# Fitting an antibody to a thioredoxin family protein

How can a binder cover oily side chains without stranding the polar groups beside them? This site on a Burkholderiales thioredoxin family protein poses that problem: a helix mixes hydrophobic residues with arginines, and neighboring loops expose backbone groups that need water or another hydrogen-bond partner.

Target sequence: MDIKVLGTGCANCKATIALIDQVAQAKGVTVTLEKIEELRDIMRYGIMSTPGVVINGKVVHAGGVPSRDKIEQWFTANA

Starting antibody Fv: VH: EVQLVESGGGLVKPGGSLKLSCAASGFDFSIYNISWVRQTPEKRLEWVAMINSDGSIKYYPDSVKGRFTISRDNAKNTLYLQMSSLRSEDTAMYYCARLLFLDDPAYWGQGTLVTVSS VL: DIQMTQSPASQSASLGESVTITCLASQTISDNLAWYQQKPGKSPQLLIYATDNLADGVPSRFSGSGSGTKFSFKISSLQAEDFVSYYCQQYNGNRLTFGGGTKLEIK

Predicted structure:
């Protein structure tokens, strides 16, 4: 499962990555996580705030740390 | 040295149309998301459109969705807002804005006035 | 859309005093809250982003605090140029909303 996290390594971005990893481990799902940190690359996704999360080319989250429930839904919808 | 200069405002009757322009300079326009924000006579600020850097993604609030179309021409460093089915509540100063993103500062133009009146 | 309720709508104060303006969000916006200053006849200017980060060149008498749904903006030791209008703005997600504004008037 390929996940992109859009952001510059802020505290919320790091927390989001950690929570994605936690949920992936709990559900036994293999995740390939890519950090997208260049402004030019982030802007193409059309988000207004970070962190952004992209799954299968679609933005599923923008702004603040996503809830654990929201992350769990990503794995059930895309697993 | 970032500059955003709006034009195309004016007086229009209800149900009419108007196209606004925003000339950008002092930054690489082609890599930034850009928005239109309006300020009503009551001094309320309302975001009305955003377009991503290559124009493939556009967002609108429900108040203008279906009536306003944002677009851009990166070769001319120009942002547009096509307004149609205008209503009296669309009367406002319309600003072109490169809004805050990450640590990059926000920049707003001087605005162009749109008046929708009989 | 996320509604921002800004209070008070207007406030009178004297030079050297402190004032606090609040914004309440209808749902959590994390720390994605900005404060703008608007002088008469000018476009808004960013003062604070991400709740409590001062934009470049903004005097330290301006500060922000809060999280989640409740946010505060404070001006300490009011100067003559501070008696203008202020707005909060949330930028959580893909739809932006502003507070209704606060006009600060000199007593």
């Amino acid at each position: 499962m390929d996940i992109k996290v859009l952001g510059t390594g802020c505290a919320n971005c790091k927390a989001t990555i950690a929570l994605i990893d936690q949920v992936a481990q709990a559900k036994g799902v293999t995740v390939t996580l890519e950090k997208i940190e260049e402004l030019r690359d982030i802007m193409r996704y059309g988000i207004m705030s970070t962190p952004g999360v992209v799954i299968n080319g679609k933005v599923v989250h923008a702004g603040g740390v996503p809830s654990r429930d929201k992350i769990e839904q990503w794995f059930t919808a895309n697993a | 040295e970032v500059q955003l200069v709006e034009s195309g405002g004016g007086l229009v009757k209800p149900g009419g149309s108007l196209k606004l322009s925003c000339a950008a300079s002092g930054f690489d326009f082609s890599i930034y998301n850009i928005s239109w924000v309006r300020q009503t006579p009551e001094k309320r600020l309302e975001w009305v459109a955003m377009i991503n850097s290559d124009g493939s993604i556009k967002y609108y609030p429900d108040s203008v969705k279906g009536r306003f179309t944002i677009s851009r021409d990166n070769a001319k460093n120009t942002l547009y807002l096509q307004m149609s089915s205008l209503r009296s509540e669309d009367t406002a100063m319309y600003y072109c804005a490169r809004l805050l993103f990450l640590d990059d500062p926000a920049y707003w133009g001087q605005g162009t006035l749109v008046t929708v009146s009989s | 859309d996320i509604q921002m309720t800004q209070s008070p709508a207007s406030q009178s104060a004297s030079l050297g005093e402190s004032v606090t303006i609040t914004c309440l969000a209808s749902q959590t916006i994390s720390d994605n809250l900005a404060w703008y200053q608007q002088k008469p006849g000018k476009s808004p200017q960013l003062l604070i982003y991400a709740t409590d980060n001062l934009a470049d060149g903004v005097p330290s008498r301006f500060s922000g605090s809060g999280s989640g749904t409740k946010f505060s903006f404070k001006i300490s030791s009011l100067q003559a140029e501070d008696f203008v209008s202020y707005y909060c703005q949330q930028y959580n997600g893909n739809r932006l909303t502003f507070g209704g504004g606060t006009k600060l008037e000199i007593k």

All structures and binding outcomes here are computed, and none comes from experiment. HC and LC mark the antibody's heavy and light chains, each numbered sequentially.

## Round 1

Q: HC Y32 rests against target L39 and M43, while HC D54 grazes target R44. What do HC Y32F and D54V do?

A: They are predicted to impair binding, so the starting design stays. HC F32 keeps both contacts and HC V54 lies against target R44, but HC N33 loses its hydrogen bond to the target M43 backbone. Removing a hydroxyl and a charge near arginine may cost more than the added packing returns.

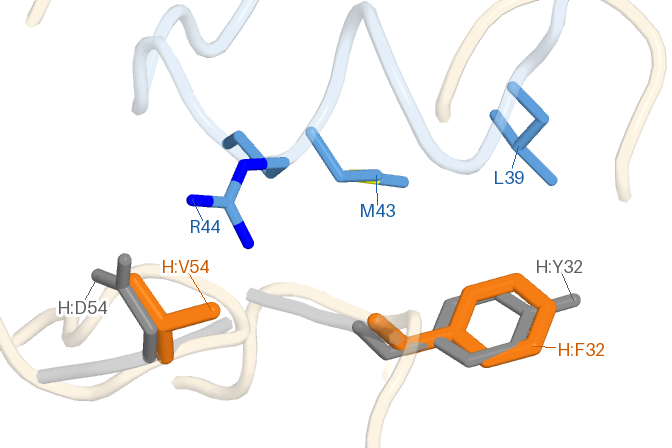
HC Y32F and D54V near target L39, M43 and R44, with old side chains gray, new ones orange and target residues blue. These views use one predicted model apiece and draw its polar contacts as dashes; the discussion ignores those that don't recur across predictions.

## Round 2

Q: HC Y32H changes the ring beside target L39 and M43. LC S30V replaces a serine skimming target N12, G64 and V65. How does the pair fare?

A: It underperforms the start in silico. LC V30 settles against target G64, but HC H32 hardly reaches its two partners. The smaller, more polar ring probably covers them less well.

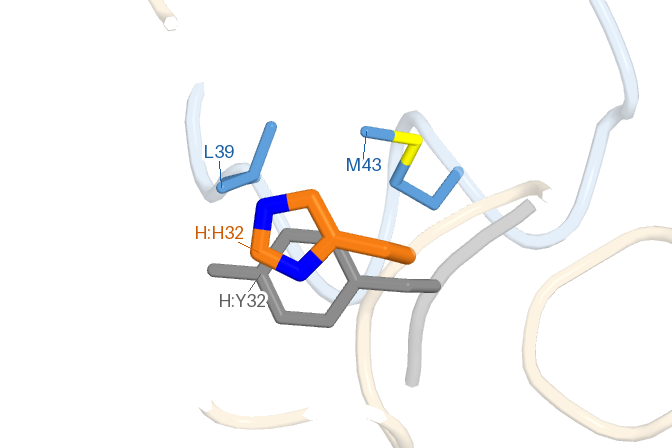
HC Y32H beside target L39 and M43.

## Round 3

Q: HC L102 contacts target T8 and T50. LC Y91 lies against target S49 and hydrogen-bonds to it through its own backbone. What follows from HC L102M and LC Y91I?

A: The pair is expected to enhance affinity, and both mutations carry forward. HC M102 meets target I42 and T50, while LC I91 engages target M48. These hydrophobic contacts may outweigh the lost hydrogen bond, though neither mutation can be credited alone.

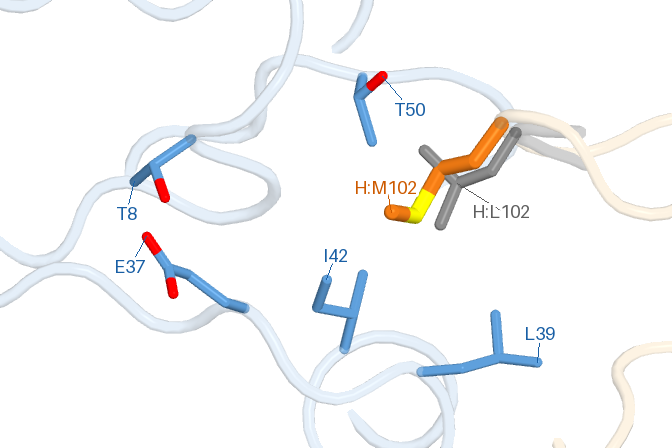
HC L102M among target T8, I42 and T50.

## Round 4

Q: HC Y32 covers target L39 and M43, LC N92 has no lasting contact, and LC N94 brushes target M48. What about HC Y32F with LC N92H and N94L?

A: They are predicted to impair binding severely relative to the best design so far. The complex cannot be modelled reliably, so no contacts are available to explain the loss.

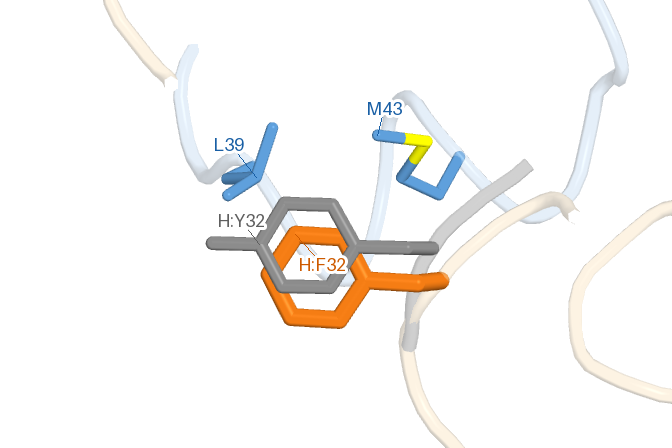
HC Y32F beside target L39 and M43.

## Round 5

Q: HC L100 makes no consistent target contact, and HC D104 only just reaches target L39. What is the effect of HC L100K and D104E?

A: This variant outperforms the best design so far in silico, and both mutations are kept. HC E104 now leans on target L39, plausibly because its extra methylene adds reach without sacrificing charge. HC K100 still has no regular partner, but could contribute indirectly.

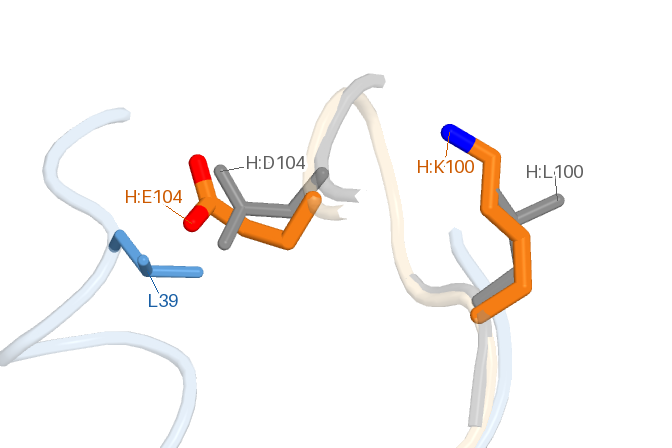
HC D104E and L100K with target L39.

## Round 6

Q: HC M102 contacts target I42 and T50, while LC I91 meets target M48 and LC N94 grazes it. How do HC M102F, LC I91Y and LC N94G perform?

A: They are expected to reduce affinity greatly. HC F102 shifts to target T8, LC Y91 returns to target S49, and LC G94 remains marginal. Although HC L99 picks up target M48, undoing the hydrophobic contacts from round 3 probably matters more.

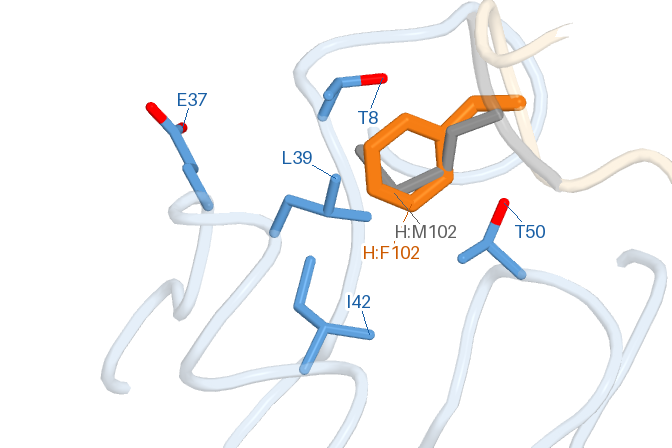
HC M102F among target T8, I42 and T50.

## Round 7

Q: HC I31 lies along target R40. HC N33 touches target M43 and hydrogen-bonds to the target I47 backbone. What happens with HC I31W and N33A?

A: The pair is predicted to impair binding. HC W31 retains the arginine contact, but HC A33 only skims target M43, and LC D31 loses its hydrogen bond to target N12. A likely cost is that alanine's methyl group cannot replace the amide's bond to the target backbone.

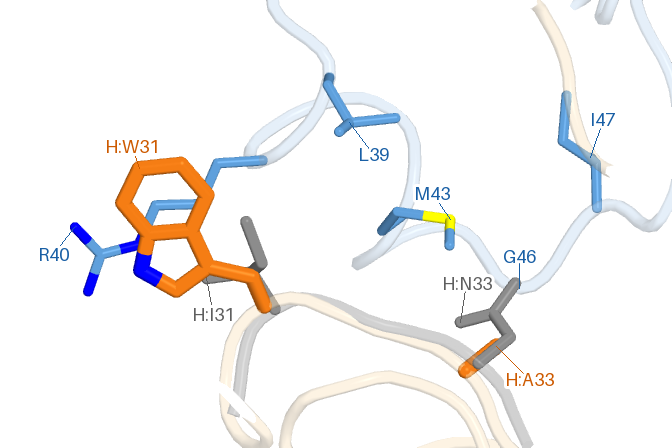
HC I31W and N33A near target R40, M43 and I47.

## Round 8

Q: HC E104 rests on target L39, and LC G93 lightly touches target M48 and A62. Where do HC E104I and LC G93N lead?

A: The variant underperforms in silico. HC I104 keeps its contact, LC N93 forms a backbone-to-backbone hydrogen bond with target A62, and LC N94 closes on target M48. These gains leave the decline unexplained.

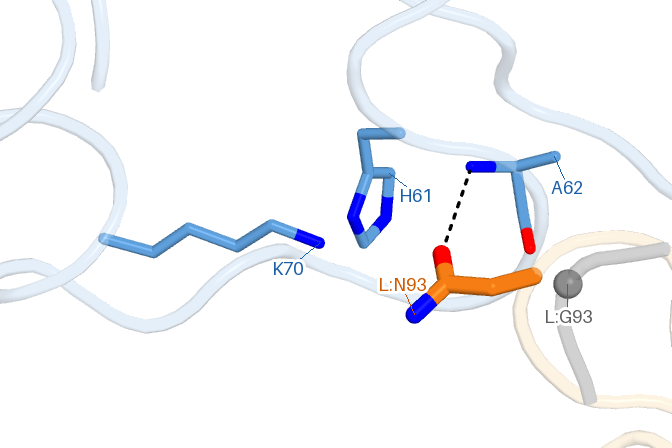
LC G93N near target H61, A62 and K70.

## Round 9

Q: HC M102 sits against target I42 and T50, and LC S30 brushes target G63 and G64. What comes of HC M102L with LC S30G?

A: Together they are expected to reduce affinity. HC L102 trades target I42 for T8, and LC G30 has no stable contact. As with phenylalanine in round 6, the shift suggests that flexible, unbranched methionine reaches target I42 more easily.

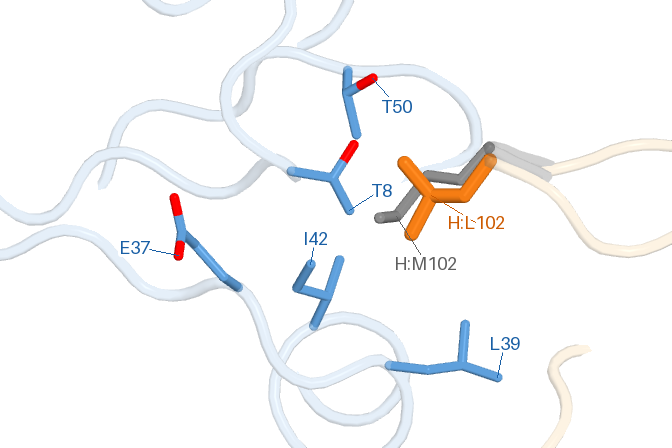
HC M102L among target T8, I42 and T50.

## Round 10

Q: HC M50 contacts target G46 and M48, and HC S53 grazes target M43 and R44. HC F101 nestles among target L39, I42, M43 and I47 through T50. What do HC M50N, S53L and F101S do?

A: They are predicted to impair binding sharply, and no dependable bound arrangement emerges. Replacing two hydrophobic side chains with smaller polar ones plausibly hollows out the interface.

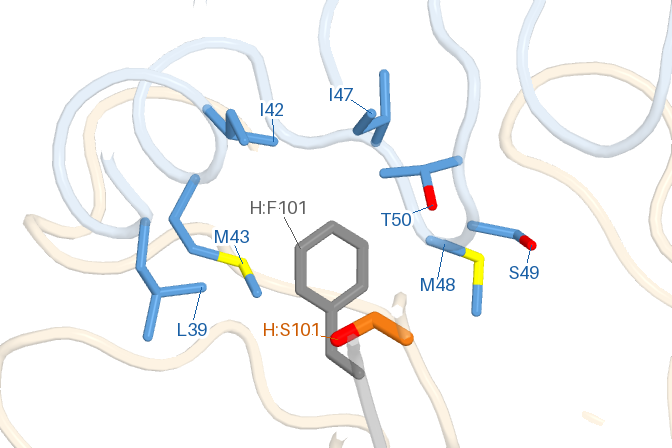
HC F101S among target L39, I42, M43 and M48.

## Round 11

Q: HC E104 meets target L39, and LC I91 meets target M48. How does the design respond to HC E104L and LC I91S?

A: It underperforms by a wide margin in silico, and its placement on the target is uncertain. Serine may offer target M48 too little nonpolar surface, and losing the glutamate could also matter, as in round 8.

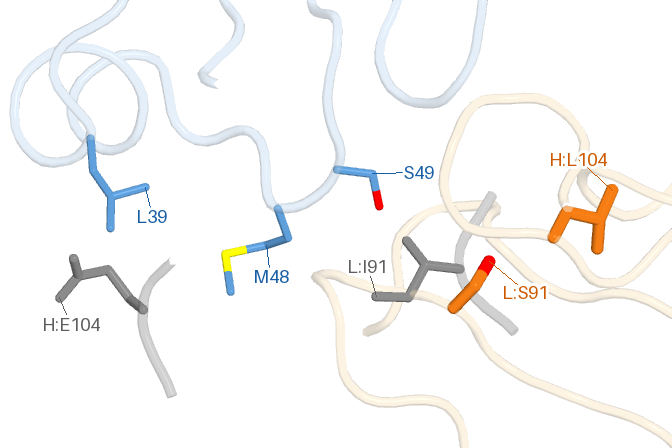
LC I91S and HC E104L with target L39, M48 and S49.

## Round 12

Q: HC F101 spans the target's helix and I47–T50 loop. HC S53 skims target M43 and R44, and LC S30 skims target G63 and G64. What results from HC S53N, HC F101P and LC S30E?

A: The set is expected to reduce affinity substantially. HC N53 hydrogen-bonds to the target R40 backbone, HC P101 bonds to target T50, and LC E30 forms a salt bridge with target K70. However, proline's packing is limited to target M43, and HC E104 loses target L39. The new polar links apparently cannot replace the aromatic ring's broad coverage.

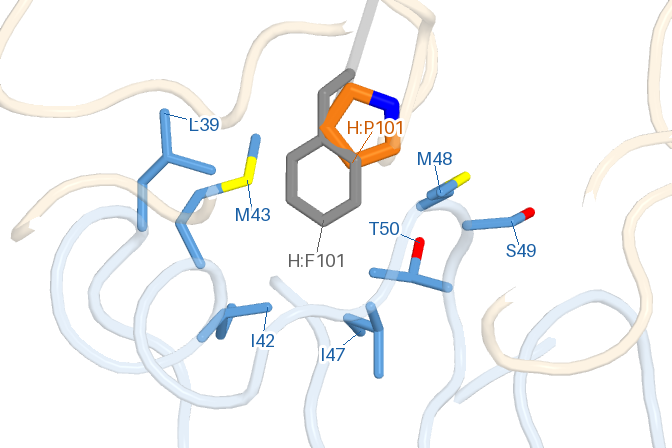
HC F101P among target I42, M43, M48 and T50.

## Round 13

Q: Neither HC I34 nor LC N92 regularly touches the target, while LC L96 lies against target M48. What about HC I34M with LC N92G and L96S?

A: They are predicted to improve binding, and all three join the best design so far. HC M34 stays out of regular contact, and LC G92 and S96 touch only lightly, but LC G93 gains a backbone-to-backbone hydrogen bond with target M48. Smaller residues and glycine's flexibility may let the loop settle into that pairing.

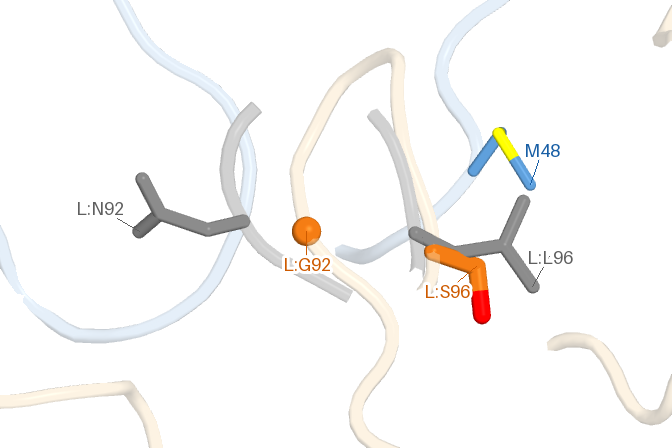
LC N92G and L96S around target M48.

## Round 14

Q: HC S30 makes glancing contact with target R40, HC S53 with target M43 and R44, and LC S30 with target G63 and G64. How do HC S30P, HC S53D and LC S30D fare?

A: In silico, they underperform the best design so far heavily. HC P30 loses its faint contact, yet HC D53 forms a salt bridge with target R44, LC D30 meets target G64, and HC I57 gains target G46. The contacts do not explain the drop; proline strain or the cost of dehydrating carboxylates might.

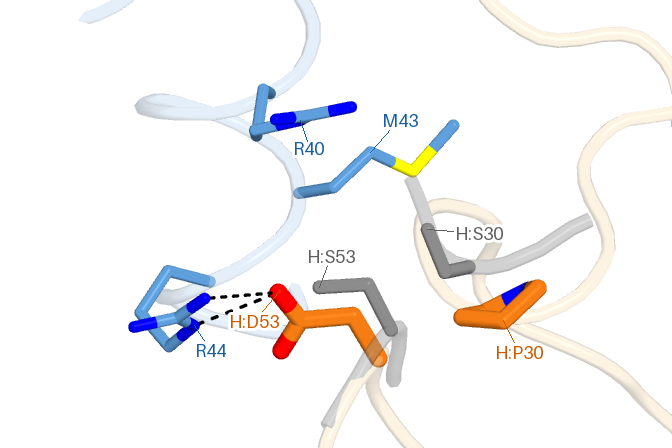
HC S53D and S30P near target R40, M43 and R44.

## Round 15

Q: HC D54 brushes target R44, and HC F101 bridges the target's helix and adjoining loop. What is the effect of HC D54G and F101L?

A: They are predicted to impair binding markedly. HC L101 holds only target M43, S49 and T50, HC M102 loses target I42, and HC G54 has no steady partner. Leucine is hydrophobic but probably lacks the breadth to fill this space.

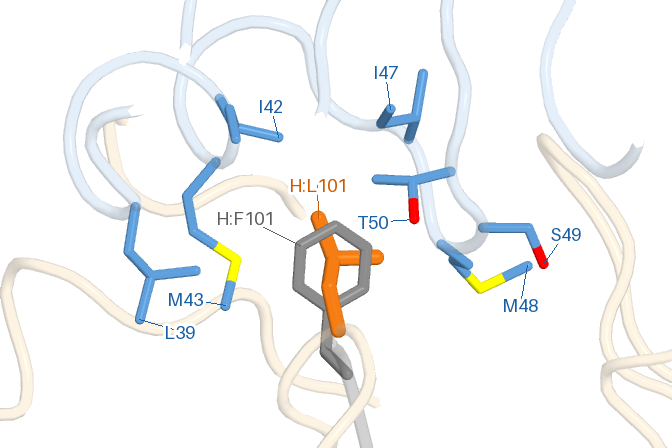
HC F101L among target I42, M43, S49 and T50.

## Round 16

Q: LC N32 hydrogen-bonds to target S49. LC G92 grazes target M48, S49 and A62, and HC S53 grazes target M43 and R44. What follows from LC N32R, LC G92E and HC S53I?

A: These mutations are expected to reduce affinity steeply, and the model finds no trustworthy complex. Long charged side chains may crowd the target loop, though that is conjecture.

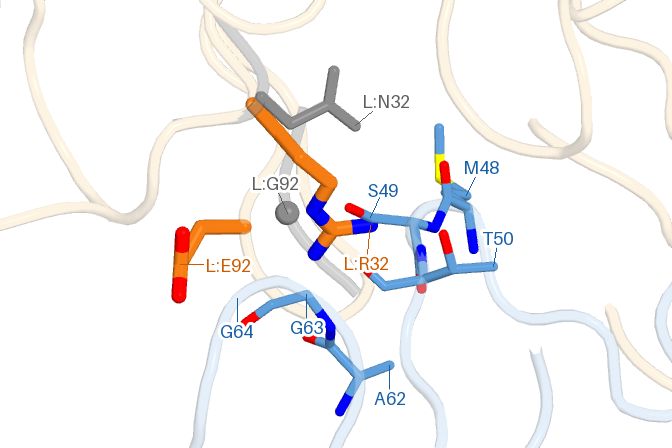
LC N32R and G92E, laid onto the earlier design's pose, near target M48, S49 and A62.

## The resulting design

The overall best comes from round 13 and far outperforms the start in silico, with a confidently predicted interface. It carries HC I34M, L100K, L102M and D104E, plus LC Y91I, N92G and L96S.

Final sequence: VH: EVQLVESGGGLVKPGGSLKLSCAASGFDFSIYNMSWVRQTPEKRLEWVAMINSDGSIKYYPDSVKGRFTISRDNAKNTLYLQMSSLRSEDTAMYYCARLKFMDEPAYWGQGTLVTVSS VL: DIQMTQSPASQSASLGESVTITCLASQTISDNLAWYQQKPGKSPQLLIYATDNLADGVPSRFSGSGSGTKFSFKISSLQAEDFVSYYCQQIGGNRSTFGGGTKLEIK

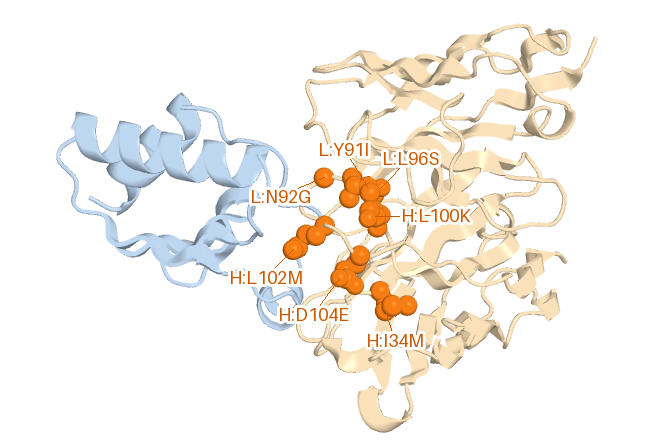
The final complex, with the target pale blue, the binder pale orange and side chains that differ from the start as orange spheres.

## What this target wants

The predictions favor a hydrophobic center: a broad aromatic ring at HC F101, flexible HC M102 reaching target I42, and HC Y32 over target L39 and M43. HC W47, HC M50 and LC I91 surround target M48, while the long acidic HC E104 reaches target L39.

Around that center, they favor compact hydrogen-bonding groups: HC N33 and N52 for the target backbone, LC D31 for target N12, and LC N32 for target S49. HC D28 pairs with target R40, and small residues at LC 92 and 96 accompany the backbone bond between LC G93 and target M48.

Because mutations always come in groups, individual preferences remain inferences. Still, the predictions argue against shrinking HC F101, replacing HC Y32 or N33, putting an aliphatic residue at HC 104, or adding bulk at LC 92. Every variant altering HC S53 or LC S30 also underperforms in silico, even with a new salt bridge, so the favored design keeps those serines small and the hydrophobic center filled.